# Shaping a helical minibinder against YabP

An exposed phenylalanine lay among the strand residues that formed the binding site on YabP, a sporulation protein from Bacillaceae. A 68-residue minibinder was modelled with two helices against this surface. All structures were computed, and each outcome reflected a prediction about the interface rather than a measurement of affinity.

Target sequence: MNNVDMKQEHTVSMAGRKTVELTGVQQVERFDSSEFLLQTVMGKLKVRGSGLKMKHFDTVNKKAAIEGRISSFLYVDSSAGKSFFKRSK

Starting binder: SVQYDFSGMSEKDKEKMMAILRKRFQEDLEMYVALENAEEDTEAIRKAMAELAADMKEIQNILKQLQQ

In silico complex, binder last:
């Protein structure tokens, strides 16, 4: 399928909590063996675990694979700023 | 770690520098991973990986200081 989709899809595919493959990865903001902080097309994503390392990283196709012992995924949305300015005043 | 003085830079120039450093960090990481996946484990490859890791660490230090 010769799909030219201008929107990058963000997908997460995990095998055995050892390997997670991600698409739509715009940047790796920081990482260490316990946490990766990724900018994705669907928002900022924290991947936590132990013994984490980058298995594959493709900056052109915006793909990444993280290997280790995966414990959690947390999407960090930045909607807090809008709720700060309530119209009750 | 190395301390930098950014007090003379405008916010616009800081944003430009951060974008450049973030891009370089991605390129370093991509290369690091490519070398790590190489089938050869030579001293030259290990040295190159160590230099990339050091560069990535320094980039993160600079980015941290730019955000202060």
């Amino acid at each position: 399928m010769n799909n030219v989709d201008m929107k990058q899809e963000h997908t997460v595919s995990m095998a055995g909590r050892k390997t997670v493959e991600l698409t739509g990865v715009q940047q790796v903001e920081r990482f260490d063996s316990s946490e990766f902080l990724l900018q994705t097309v669907m928002g900022k994503l924290k991947v936590r675990g132990s013994g984490l390392k980058m298995k594959h990283f493709d900056t052109v196709n915006k793909k990444a694979a993280i290997e280790g012992r995966i414990s959690s995924f947390l999407y960090v949305d930045s909607s807090a700023g809008k709720s700060f300015f309530k119209r009750s005043k | 770690s190395v301390q930098y003085d950014f007090s003379g830079m405008s916010e616009k120039d800081k944003e430009k520098m951060m974008a450049i450093l973030r891009k370089r960090f991605q390129e370093d990481l991509e290369m690091y991973v490519a070398l790590e996946n190489a089938e050869e484990d030579t001293e030259a490859i290990r040295k190159a990986m160590a230099e990339l890791a050091a560069d990535m660490k320094e980039i993160q230090n600079i980015l941290k200081q730019l955000q202060q």

Each mutant was built from, and compared with, the best design so far, called the baseline. Residues belong to the binder unless assigned to the target.

## The middle of helix 1

L29Y replaced a leucine that rested against target V28, F31 and F57. Predicted affinity decreased sharply. No reliable pose emerged, perhaps because the larger, hydroxyl-bearing ring could not fit this hydrophobic patch.

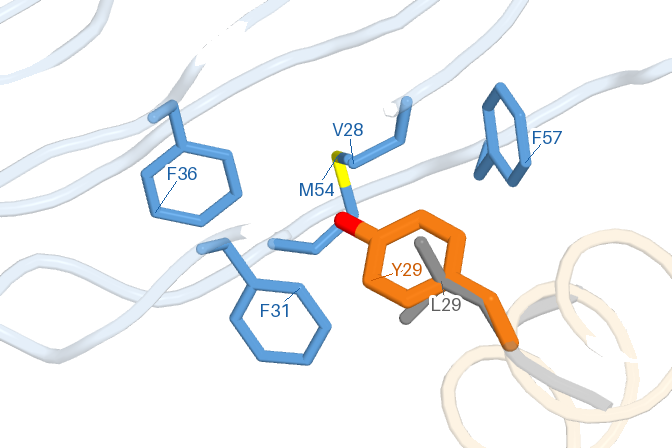
L29Y laid onto the baseline pose near target V28, F31 and F57, with the old side chain gray, the new one orange and target residues blue. Throughout, dashed lines are the polar contacts of just the one model drawn; only those that persist from model to model count as bonds in the text.

L29A cut the same leucine back to a methyl group. The change was predicted to be strongly deleterious, and the binder could not be placed with confidence. Together, the two mutants suggested that the patch needed filling without crowding.

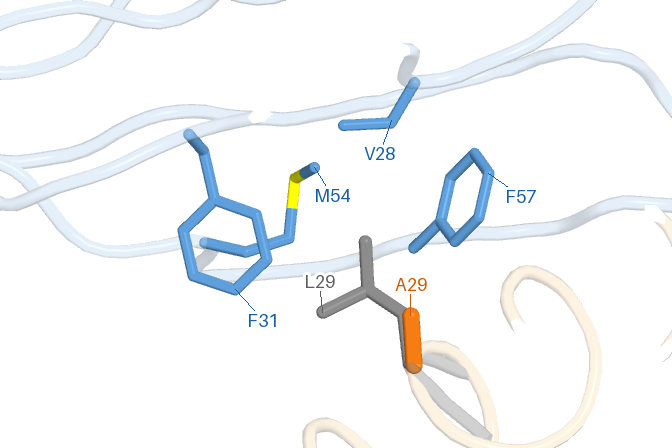
L29A laid onto the baseline pose beside target V28, F31, M54 and F57.

F25L exchanged a ring that contacted target V28 and F31 for a smaller, branched side chain. The predicted effect was positive, and this mutant became the baseline. L25 only grazed target V28, E29 and F31, but Q60 on helix 2 now met target F31 and hydrogen-bonded to its backbone. Removing the ring may have let that helix settle against the target.

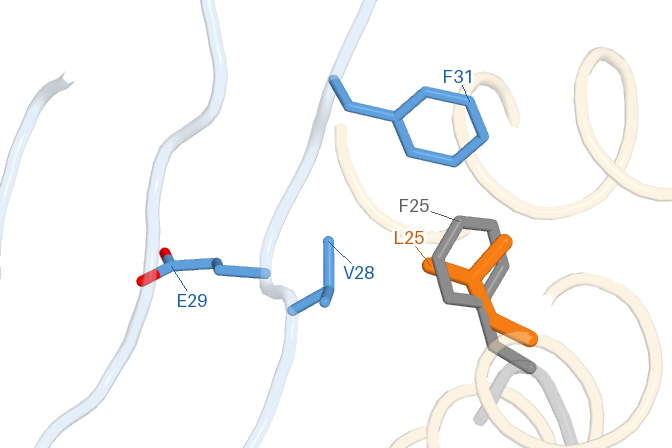
F25L with target V28, E29 and F31.

## Along helix 1, from edge to edge

R22L removed the charge from a side chain lying against target Q27. Predicted affinity fell steeply. No dependable pose was obtained, although a long, polar arginine plausibly suited this polar edge better than leucine did.

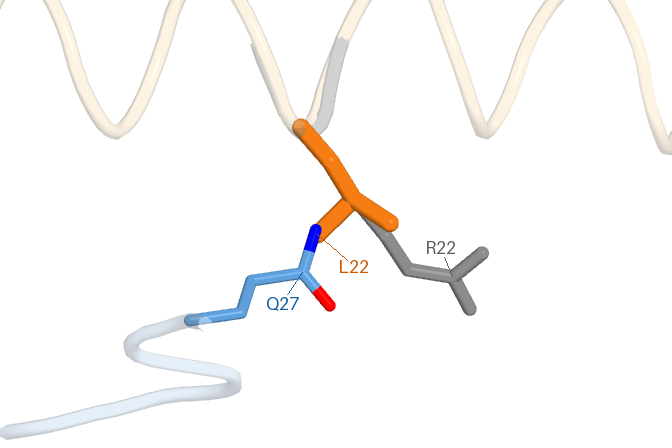
R22L laid onto the baseline pose next to target Q27.

At the opposite edge, E36D shortened an acid that formed a salt bridge with target K53. It was predicted to be beneficial and joined F25L in the baseline. The bridge persisted, so the contacts did not explain the gain; a less flexible side chain may have cost less to hold in place.

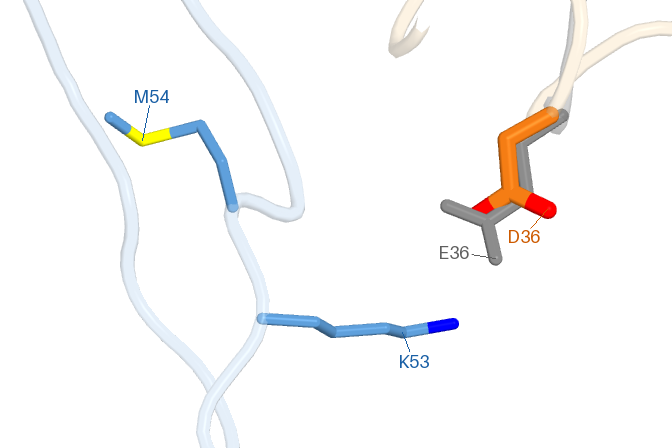
E36D with target K53 and M54.

L25Q put an amide where leucine had lightly touched target V28, E29 and F31. The predicted effect was negative. Q25 found no stable partner, and the pose shifted. E30 and N37 gained contacts, while R22, L29 and M56 parted from target Q27, M54 and F31, respectively. Leucine's light touch may therefore have helped to position the binder.

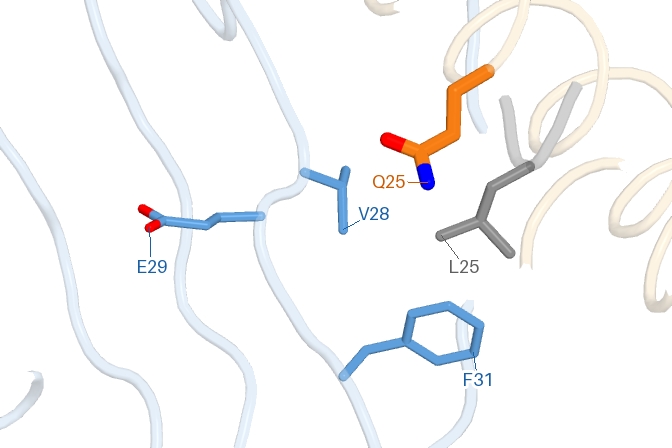
L25Q near target V28, E29 and F31.

N37V replaced an asparagine that hydrogen-bonded to the backbone of target K55. A large decrease in predicted affinity followed. Valine merely brushed that lysine, and its side chain's inability to form hydrogen bonds was the likely cause.

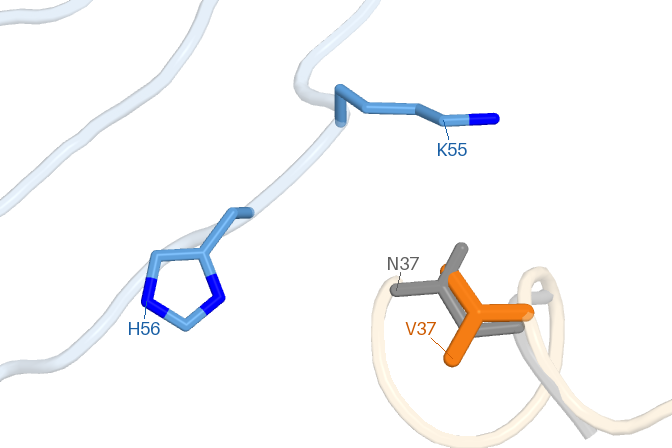
N37V beside target K55 and H56.

Q26E made an acid of an amide that lay against target Q27, V28 and F57 and hydrogen-bonded to the backbone of that valine. The predicted effect was strongly negative. E26 touched target Q27, F57 and T59 but lost the bond, and extra contacts from R22 and L25 did not compensate. The backbone probably needed a hydrogen-bond donor, which a carboxylate lacks.

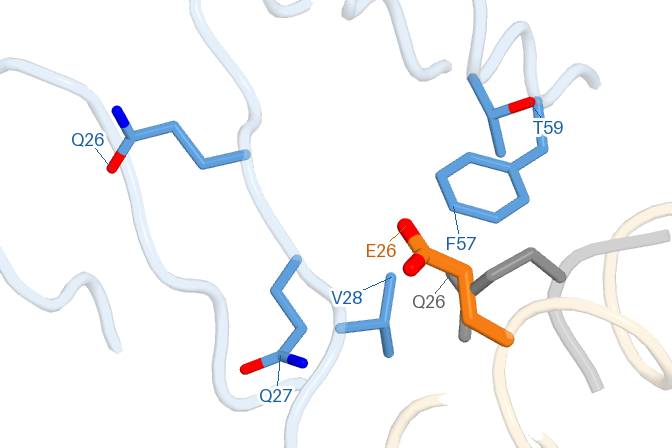
Q26E among target Q27, V28, F57 and T59.

L25A trimmed the leucine that skimmed target V28, E29 and F31. Predicted affinity dropped markedly. Alanine made no lasting contact, and although E30 and N37 gained packing, M56 left target F31, while Q60 lost both its backbone bond and its contact with target R30. Some bulk at position 25 apparently helped to seat helix 2.

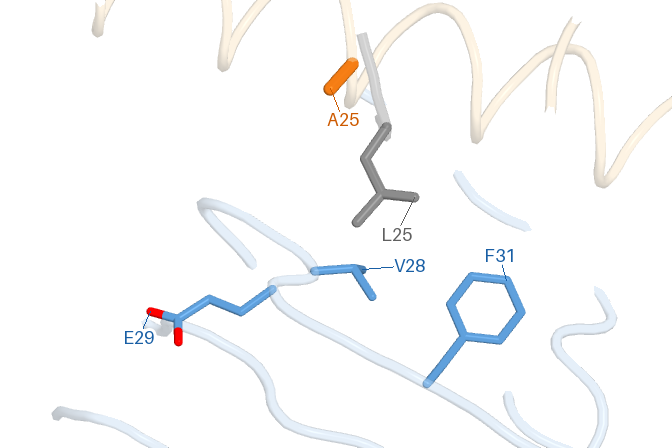
L25A with target V28, E29 and F31.

E30Q neutralized a glutamate that sat near the like charge of target D58 and hydrogen-bonded to the side chain and backbone of target T59. The change was predicted to be neutral and was not retained. Glutamine preserved both bonds and the packing, suggesting that the nearby repulsion had cost little.

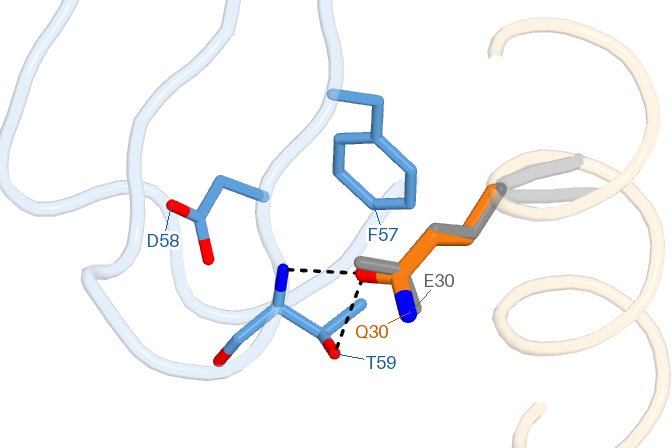
E30Q alongside target F57, D58 and T59.

## Where both helices meet target F31

L25M substituted a longer, unbranched chain for the leucine bordering target V28, E29 and F31. Predicted affinity decreased. Methionine lay more fully against target V28 and F31, but Q26 lost its packing against that valine. As with the original phenylalanine, closer contact here seemed to come at a neighbour's expense.

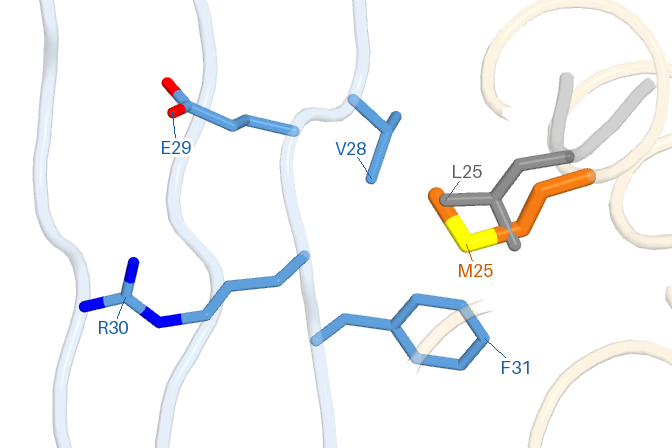
L25M near target V28, E29, R30 and F31.

On helix 2, M56W enlarged a residue that leaned on target F31. This was predicted to be highly deleterious. Tryptophan kept the contact, and E30 and N37 gained others, but Q26, L29 and Q60 lost packing against target V28, M54 and R30, respectively. The rigid indole probably disturbed the surrounding fit.

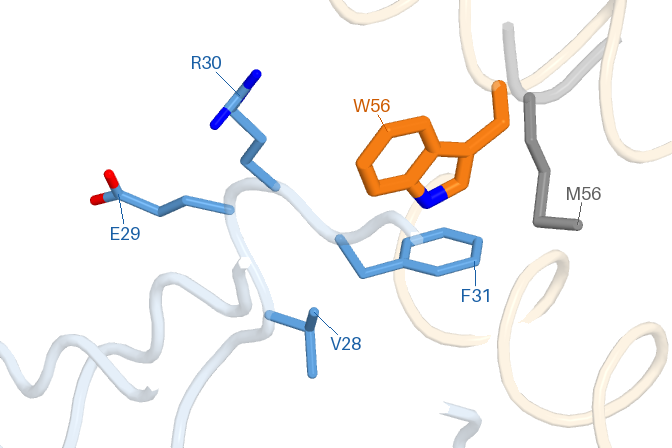
M56W with target V28, E29, R30 and F31.

Q60Y replaced the glutamine that contacted target R30 and F31 and bonded to the latter's backbone. The mutant suffered a large loss of predicted affinity. Tyrosine touched and hydrogen-bonded to target R30 but no longer engaged target F31. The new bond was apparently a poor substitute for those interactions.

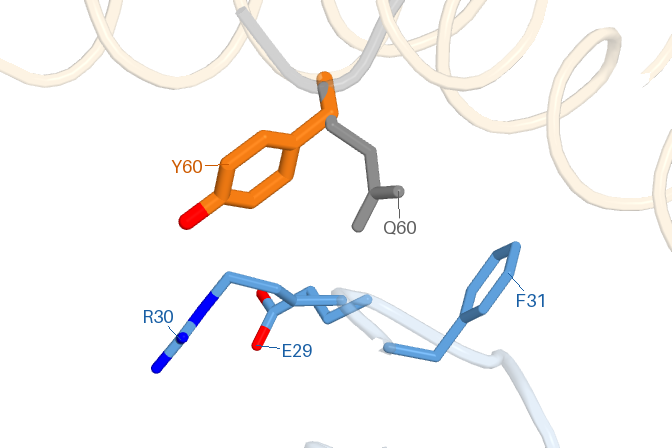
Q60Y beside target E29, R30 and F31.

## Beside target V28 and F57

Q26L placed a hydrocarbon where glutamine had met target Q27, V28 and F57 and bonded to the valine's backbone. The change was predicted to be deleterious. Leucine retained all three packing partners, which pointed to the missing hydrogen bond as the likely cost.

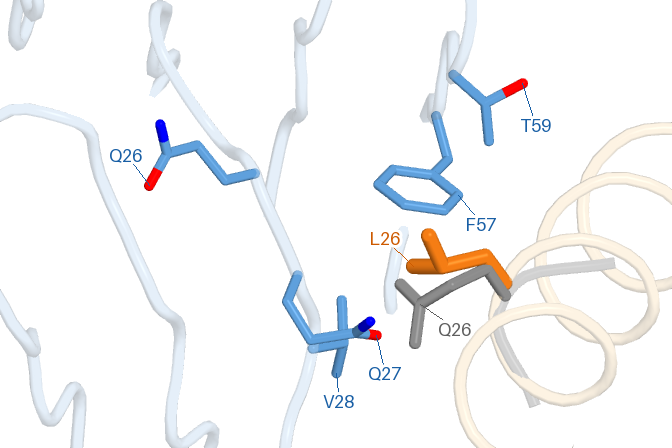
Q26L among target Q27, V28 and F57.

Q26N shortened the same backbone-bonded glutamine by one methylene group. Predicted affinity increased, and the change entered the baseline. Asparagine kept the bond and all three partners, while E30 gained contact with target F57. The shorter amide may have allowed a closer fit.

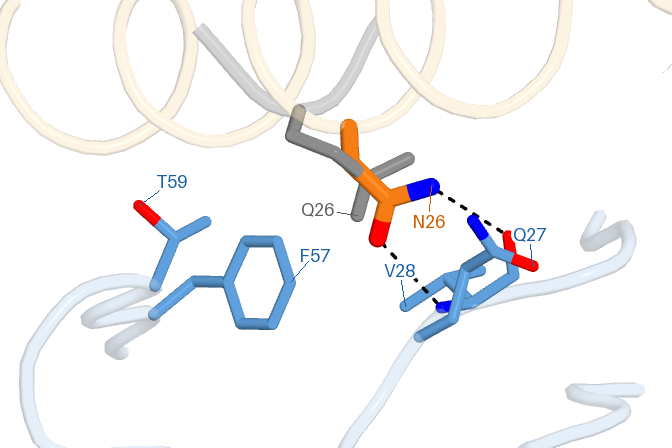
Q26N with target Q27, V28, F57 and T59.

N26K exchanged that asparagine, with its bond to target V28, for a long, positively charged residue. The effect on predicted affinity was severely negative. Lysine bonded instead to the backbone of the target's own Q26 and touched target Q27, F57 and T59, while E30 lost contact with target F57. A donor alone seemed insufficient without the geometry to engage target V28.

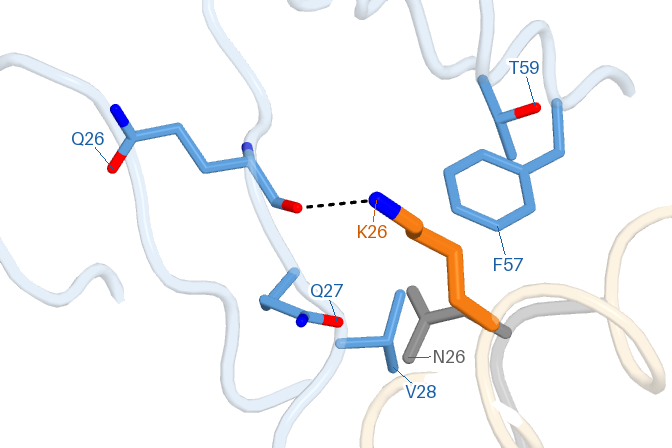
N26K near target Q26, Q27, V28, F57 and T59.

## The interface as a whole

The best design was F25L/Q26N/E36D. Its interface was modelled with confidence, and its predicted binding was far better than that of the starting binder.

Final binder: SVQYDFSGMSEKDKEKMMAILRKRLNEDLEMYVALDNAEEDTEAIRKAMAELAADMKEIQNILKQLQQ

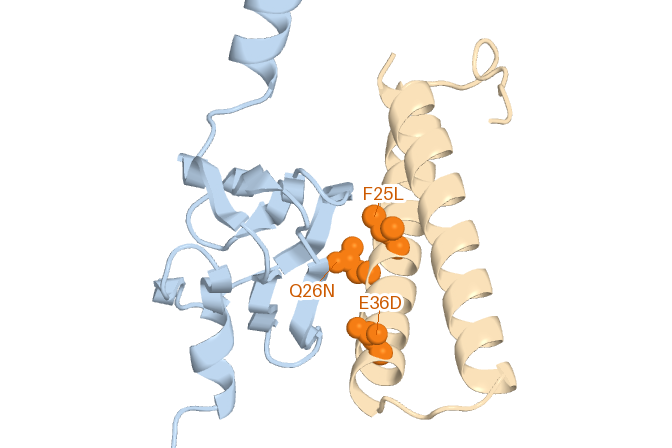
The final complex, with the target pale blue, the binder pale orange and the F25L/Q26N/E36D side chains as orange spheres.

The predictions favored a hydrophobic centre of moderately sized side chains: leucine at 29 against target V28, F31, M54 and F57, methionine at 56 against target F31, and a lightly touching leucine at 25. V33 covered target M54 and H56 but was never varied.

Around this centre, they favored amides that hydrogen-bonded to the target backbone, with N26 reaching target V28, N37 target K55 and Q60 target F31. Arginine at 22 and a short acid at 36, paired with target K53, suited the edges, while position 30 accepted either glutamate or glutamine against target T59.

The predictions disfavored aromatic rings at 25, 29, 56 and 60, alanine at 25 or 29, glutamine or methionine at 25, charge at 26, and hydrophobic replacements at 22, 26 or 37.